Client: The target is a YkgJ family cysteine cluster protein from Gammaproteobacteria. Where on it does my 65-residue minibinder sit?

Target sequence: MSKENESHLVPGRECGECTACCVVLLIDDVNFKKPADQVCSNLIEKGGCKIYTKRPSVCQDWHCAWRFMAQLDDNWRPDRSGILLRSDEDGIIFQPIRDPKKVLTSARAIELIGGGVAQGIPMSMSIPTRKGFRSYGLPINHPLEEAVESRNLLAIQTKMIELIELSASQNTDRIPLIESQ

Starting binder: MKERLKELKTQLENTTEPEIKRSLFKQILAVKAALEESGEMDSEVKMILFRAFFNMFGFMFKQMN

Co-folded model of the target and the binder:
Amino acid sequence: MSKENESHLVPGRECGECTACCVVLLIDDVNFKKPADQVCSNLIEKGGCKIYTKRPSVCQDWHCAWRFMAQLDDNWRPDRSGILLRSDEDGIIFQPIRDPKKVLTSARAIELIGGGVAQGIPMSMSIPTRKGFRSYGLPINHPLEEAVESRNLLAIQTKMIELIELSASQNTDRIPLIESQ
Amino acid sequence: MKERLKELKTQLENTTEPEIKRSLFKQILAVKAALEESGEMDSEVKMILFRAFFNMFGFMFKQMN
């Protein structure tokens, strides 16, 4: 577990019953392997991880934006919002964990997306395609520029739905098969 | 280029002036592109970028409220 990542977490924010990243993450650890987008064998029926303090390093070192950003209230916990908000070296990623068209067009989501486009913050969506295949990553800043400049929420929502449908229809690579331990 | 990125990130974190903050963020994106071309995207660089993106995103959220 990285000391730097722990020092930047919002105090008192723990995953609790949220298991969004436990399903999403690919785990290829020496002692434990889990394919991406599959329910982890260590999940507890009511939520949470039965080996929380002994999680593989990828789980311990990974944190969603809700854990890092005090500005995001508790409705942004991924199990509640339906969005796993995360970042990589290329920008902010909106990863729906259910019903992409509904969760990514909520007022809460559109405000963040519109603001990020307006501020020039690189953003993308990670949209599920077919079962067993990788999600499609789509940069959204350029496609949304005109709708965001119009300041029309419906225009932004409509464009988001078009982009989500386009992304879901893309051919992507098969998710690698990883033996469960 | 990594030292320039560290300095820009620190400046970004310490300013609240919107025009200055946006200018610093644009410079951070330019340095990122140069580091990508030179193959210098190590774990330290990625952590700096991660923090800069969240700092900018949080600033935007504060401006909306």

Consultant: The site spans a target helix, neighbouring strands and the loops around them. The binder's third helix lies across it, with the second helix at one edge. Every structure and outcome we discuss is a computational prediction, and none comes from an assay. Each step makes one change to the template, meaning the best design so far.

Client: The first change is phenylalanine in place of Met41, in a binder loop. How does it fare?

Consultant: It is predicted to be tolerated, with no real gain, so the template keeps methionine. Either side chain rests against the target's Glu89, and the ring finds no additional partner. Elsewhere, binder Met60 loses touch with target Gly116.

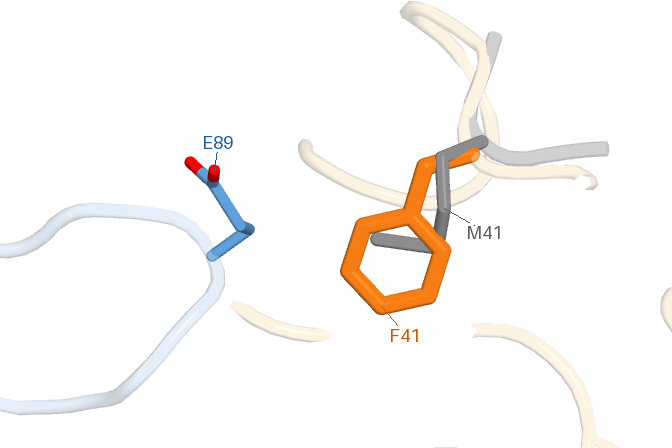
Phenylalanine in place of Met41 near target Glu89, with the old side chain gray, the new one orange and target residues blue. Only one of the repeated predictions is pictured each time, with dashes for its possible hydrogen bonds; only those that persist from model to model count as bonds in the text.

Client: What about glutamine in place of Phe50, in the third helix?

Consultant: That outperforms the template in silico and is carried forward. Phenylalanine lies against target Phe68 and Ser87, while glutamine keeps only Ser87. Nearby, binder Leu49, Phe53 and Phe54 gain contacts with target Glu89, Ile92 and Arg86, respectively. A slimmer, polar side chain may suit the serine and let its neighbours settle closer.

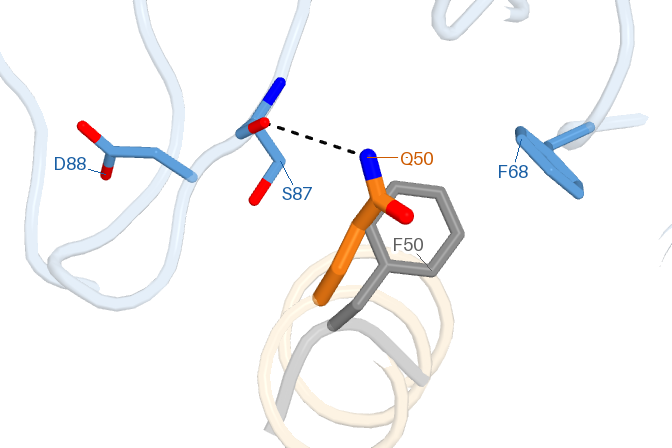
Glutamine in place of Phe50, with target Phe68, Ser87 and Asp88.

Client: And arginine in place of Phe53, one turn along?

Consultant: It is predicted to be severely damaging, so Phe53 stays. The ring covers the target's turn from Glu89 through Asp90 and Gly91 to Ile92, and also meets Pro122. Those acidic residues might seem to invite arginine, but the variant cannot be placed reliably. The likely need here is a flat, nonpolar surface.

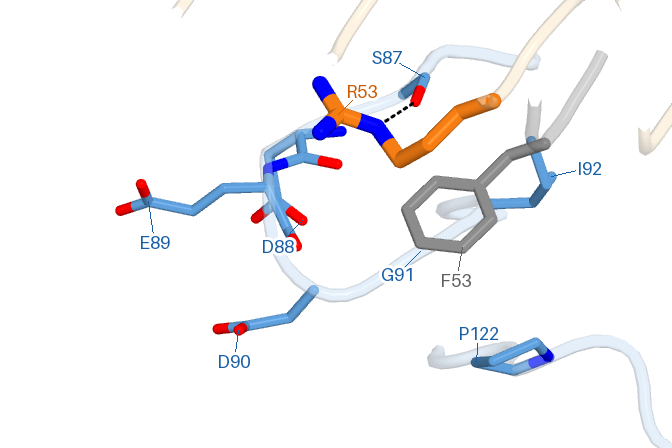
Arginine in place of Phe53, with the target stretch from Ser87 to Ile92 and Pro122.

Client: How does methionine in place of Arg51 do, on the same helix?

Consultant: It comes out about level in silico, and the template is unchanged. Arginine hydrogen bonds to target Asn5 and His8 and leans on the histidine. Methionine gives up those bonds but keeps touching His8 and adds target Phe68, so nonpolar contact may make up the loss.

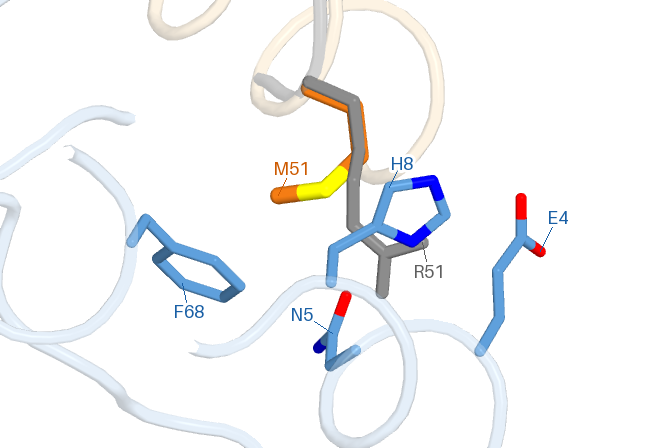
Methionine in place of Arg51, with target Glu4, Asn5, His8 and Phe68.

Client: What happens with arginine in place of Phe57?

Consultant: This is predicted to impair binding greatly, and it is dropped. From the third helix, phenylalanine reaches a hydrophobic patch formed by target Met69, Ile92, Leu112 and Ile121. The arginine variant has no trustworthy bound arrangement to inspect, but burying a charge among those side chains is probably costly.

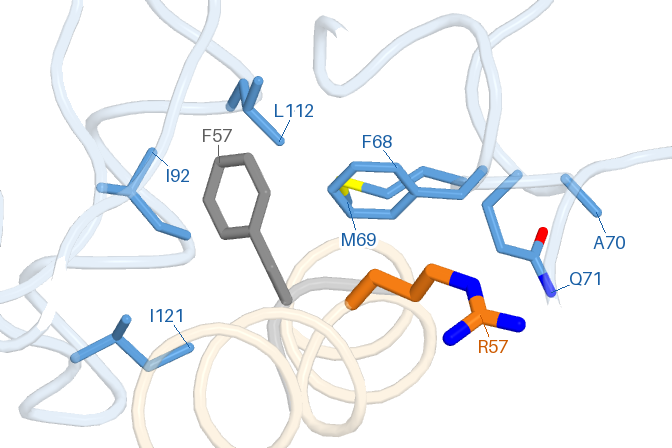
Arginine in place of Phe57, with target Met69, Ile92, Leu112 and Ile121.

Client: And lysine in place of Arg51?

Consultant: Lysine underperforms in silico, so arginine remains. It still touches target His8, but the hydrogen bonds to Asn5 and His8 disappear, and binder Phe25 parts from target Ile121. Positive charge alone does not seem to be what this position needs.

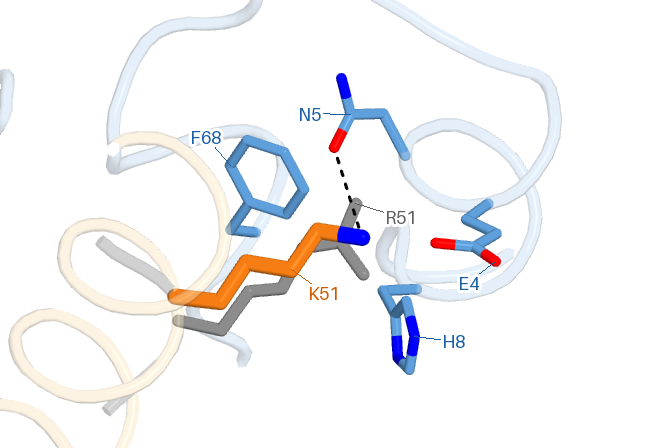
Lysine in place of Arg51, with target Glu4, Asn5, His8 and Phe68.

Client: What about the opposite charge, aspartate in place of Arg51?

Consultant: On this template it is predicted to be damaging and is not kept. The short side chain holds no lasting contact where arginine reaches target Asn5 and His8. Binder Phe53 also loses target Ile92, and binder Phe54 loses target Arg86, so part of the cost may lie further along the helix.

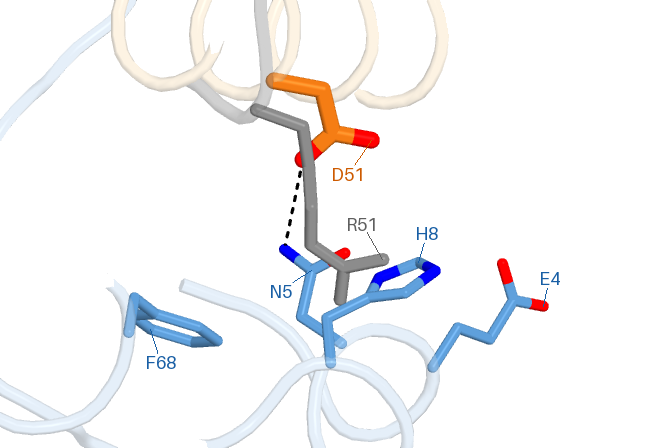
Aspartate in place of Arg51, with target Glu4, Asn5, His8 and Phe68.

Client: The next step puts histidine in place of Gln50. What follows?

Consultant: It is predicted to impair binding, and glutamine stays. Where glutamine simply rests on target Ser87, histidine hydrogen bonds to it and touches target Phe68, while binder Phe54 loses target Arg86. Both rings tried here meet Phe68 and trail glutamine, which suggests that a ring fits awkwardly even when it brings a hydrogen bond.

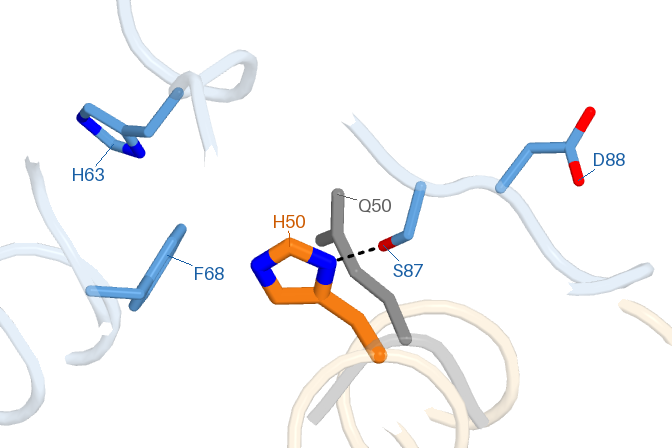
Histidine in place of Gln50, with target His63, Phe68, Ser87 and Asp88.

Client: How about isoleucine in place of Phe54, also in the third helix?

Consultant: That change is predicted to be advantageous and joins Gln50 in the template. Phenylalanine touches target Ala65, Phe68, Met69, Arg86, Ser87 and Ile92. Isoleucine retains only Met69 and Ser87, and binder Phe53 loses target Ile92. The contacts do not explain the gain, though a compact hydrophobic side chain may be easier to accommodate.

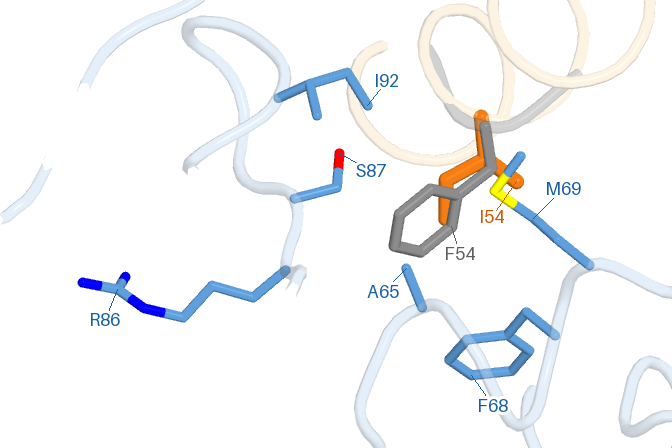
Isoleucine in place of Phe54, with target Ala65, Phe68, Met69, Arg86, Ser87 and Ile92.

Client: And phenylalanine in place of Gly58, a turn further on?

Consultant: It underperforms by a wide margin in silico, so glycine is retained. Glycine only grazes target Met69 and Gln71, whereas the ring presses on Gln71. Binder Gln50 gains a hydrogen bond to target Ser87 and binder Phe57 reaches target Met123, but binder Ile54 and Met60 lose target Met69 and Gly116, respectively. The added bulk may shift the helix out of its seat.

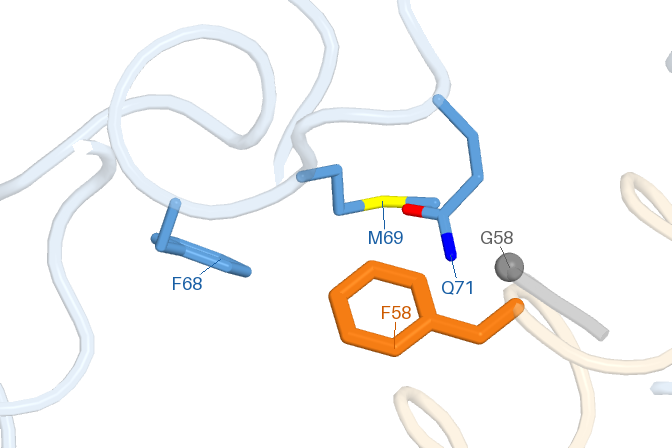
Phenylalanine in place of Gly58, with target Phe68, Met69 and Gln71.

Client: What does arginine in place of Met60 do, late in that helix?

Consultant: It is predicted to impair binding sharply and is set aside. Methionine lies along the target helix at Leu112, Gly115, Gly116 and Gln119, and also meets Ile121. Arginine keeps just Gly115 and Gln119. Binder Phe57 gains target Met123, while binder Ile54 loses target Met69. The two glycines probably leave a shallow hollow that suits a flexible, uncharged chain.

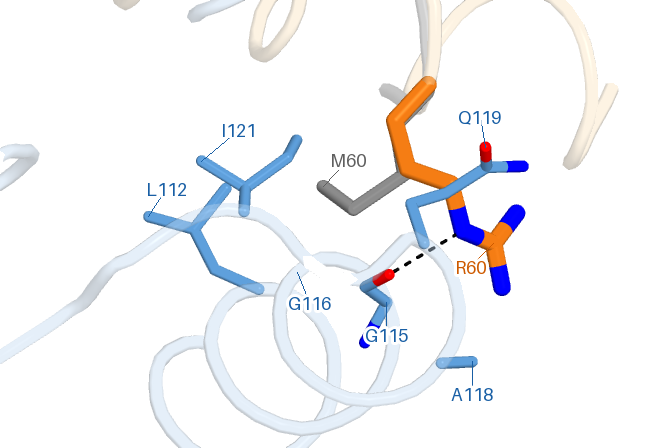
Arginine in place of Met60, with target Leu112, Gly115, Gly116, Gln119 and Ile121.

Client: Over in the second helix, what about valine in place of Leu29?

Consultant: Valine underperforms in silico, leaving leucine in the template. Leucine rests on target Pro122, while valine makes no persistent contact with the target. Both are hydrophobic, but valine is a carbon shorter and apparently lacks the reach.

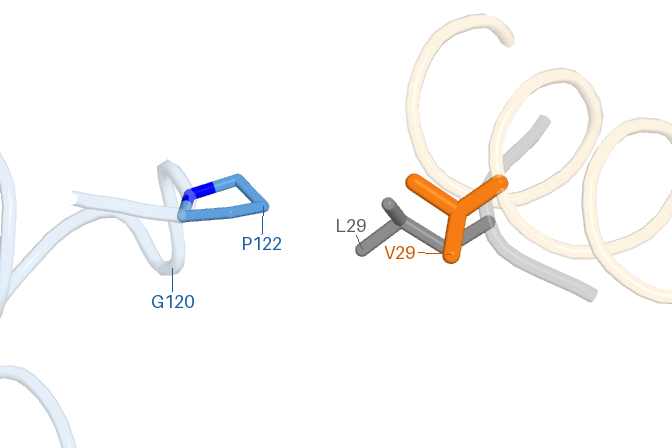
Valine in place of Leu29, with target Gly120 and Pro122.

Client: And asparagine in place of Arg51?

Consultant: It is predicted to be damaging and goes no further. In this template arginine hydrogen bonds to target Asn5 and lies against His8, whereas asparagine merely brushes Asn5. Binder Met60 also loses target Leu112 and Gly116, which may contribute.

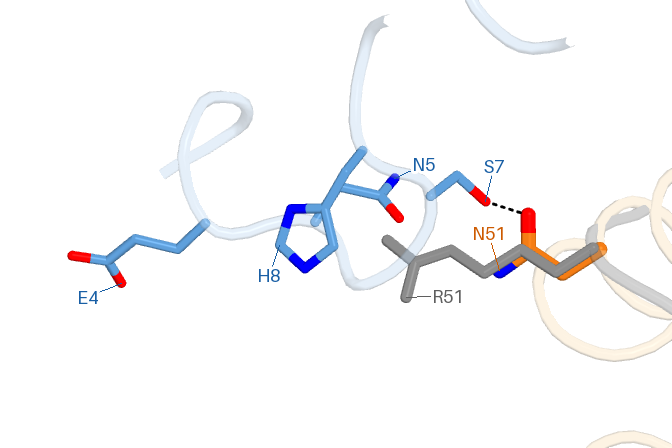
Asparagine in place of Arg51, with target Glu4, Asn5, Ser7 and His8.

Client: How does aspartate in place of Arg51 fare now that the template carries Ile54?

Consultant: Here it is predicted to be tolerated, ranking about even, and the template keeps arginine. Aspartate again gives up target Asn5 and His8 without a stable replacement. Binder Phe61 gains target Met69, while binder Met60 loses target Gly116. The cost of a change evidently can depend on its neighbours.

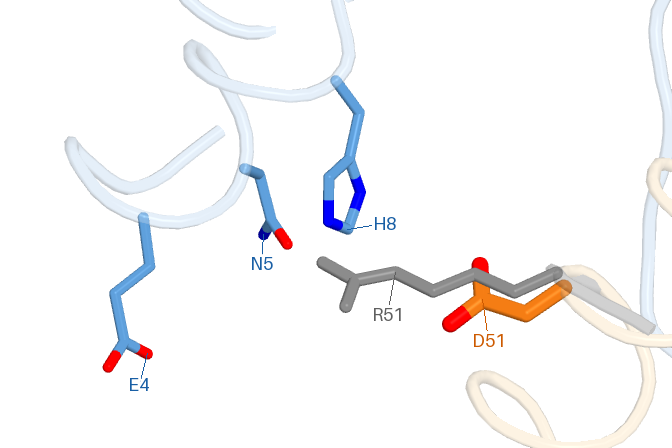
Aspartate in place of Arg51, with target Glu4, Asn5 and His8.

Client: What about asparagine in place of Lys32, in the second helix?

Consultant: That is predicted to be highly damaging, so lysine stays. Its salt bridge with target Asp90 vanishes, and the shorter, neutral asparagine only skims target Glu89. Binder Arg51 also loses its hydrogen bond to target Asn5. The target's acidic loop seems to call for a long, positively charged partner here.

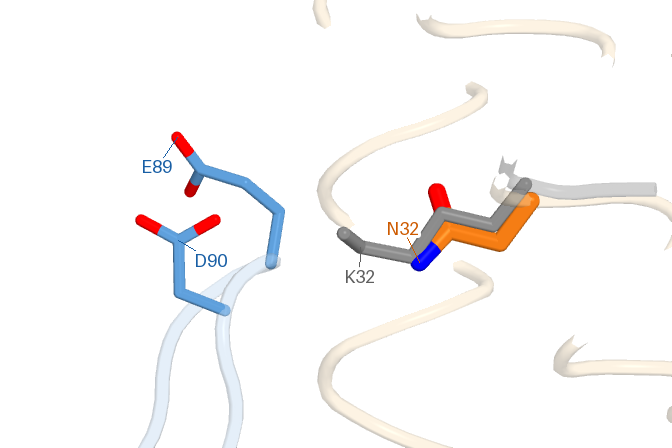
Asparagine in place of Lys32, with target Glu89 and Asp90.

Client: And tyrosine in place of Met64, at the tip of the third helix?

Consultant: Tyrosine underperforms in silico and is not adopted. Methionine lies against Glu111 on the target helix, while tyrosine leaves it and makes only glancing contact with Gln119. A rigid ring may follow this surface less well than a flexible chain.

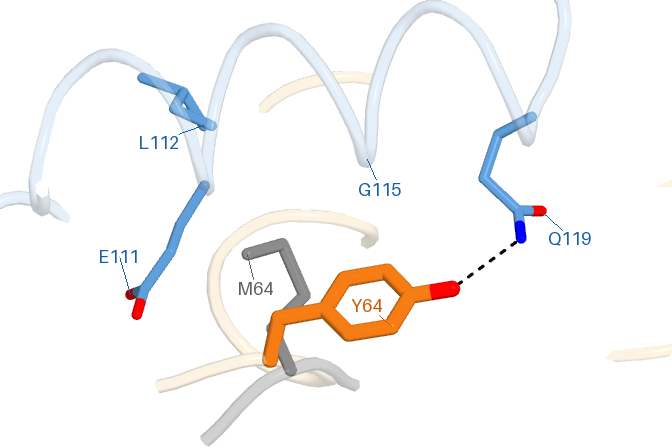
Tyrosine in place of Met64, with target Glu111, Leu112, Gly115 and Gln119.

Client: What comes of isoleucine in place of Phe61, one turn back?

Consultant: It is predicted to improve binding greatly and enters the template. Isoleucine meets the same target residues as phenylalanine: Gln71, Leu72 and Leu112. Further away, binder Gln50 gains a hydrogen bond to target Ser87, and binder Arg51 loses one to target Asn5. The contacts alone do not explain so large a gain, but the smaller side chain may let the helix sit more comfortably.

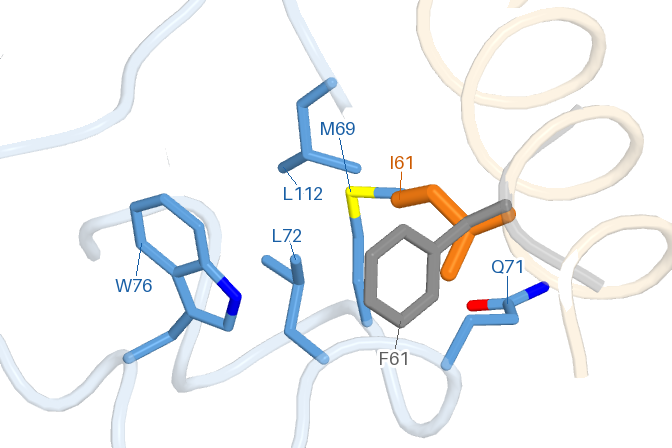
Isoleucine in place of Phe61, with target Met69, Gln71, Leu72, Trp76 and Leu112.

Client: And arginine in place of Ile54?

Consultant: It underperforms the template in silico, so isoleucine remains. Arginine keeps target Ser87 but trades Met69 for Phe68, and binder Gln50 loses its hydrogen bond to the Ser87 backbone. Like phenylalanine, it may be too large here, and it adds a charge beside nonpolar residues.

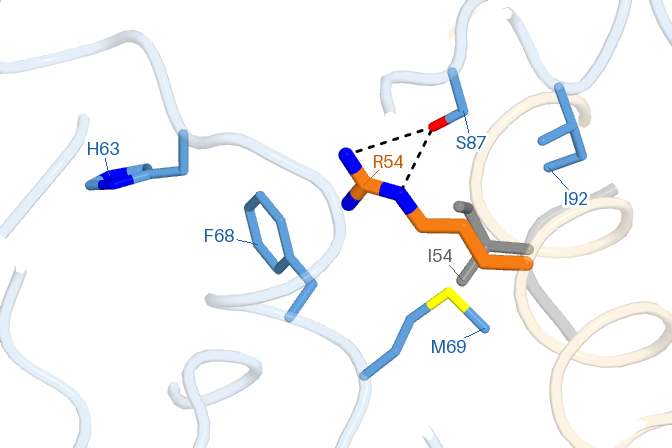
Arginine in place of Ile54, with target His63, Phe68, Met69, Ser87 and Ile92.

Client: Which design is best overall?

Consultant: The one with glutamine in place of Phe50 and isoleucine in place of both Phe54 and Phe61. It far outperforms the starting binder in silico, and its interface is predicted with confidence.

Final binder: MKERLKELKTQLENTTEPEIKRSLFKQILAVKAALEESGEMDSEVKMILQRAFINMFGFMIKQMN

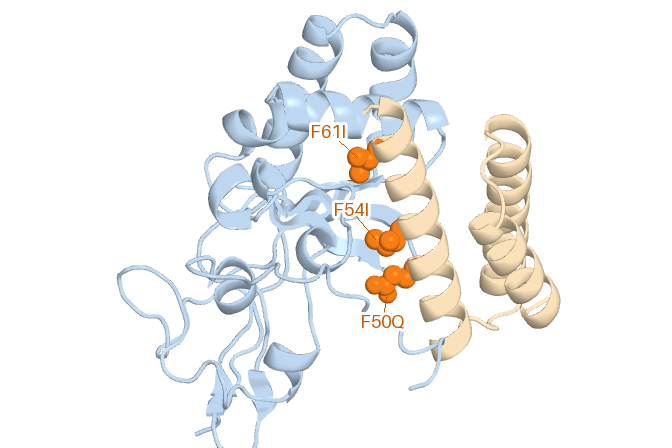
The whole final complex, with the target pale blue, the binder pale orange and the side chains that differ from the start as orange spheres.

Client: So what does this target want from a binder?

Consultant: The predictions favor a nonpolar face on the binder's third helix: Phe53 over the target's turn at Gly91, Phe57 in the hydrophobic patch, and Met60 along the target helix. Arginine at any of these is heavily penalized. On the binder's second helix, they favor Lys32 pairing with target Asp90, and Leu29 with enough length to reach target Pro122.

Around that core, they favor moderate size in the binder: isoleucine at 54 and 61, flexible methionine at 64, and glutamine at 50, which in the final model hydrogen bonds to target Ser87. Aromatic rings do worse at all four, and phenylalanine does far worse than glycine at 58. Binder position 51 is less clear-cut, since methionine matches arginine, lysine and asparagine fall short, and aspartate depends on the template. Overall, the predictions favor keeping charge off the nonpolar face, preserving the salt bridge and avoiding extra bulk beside the core.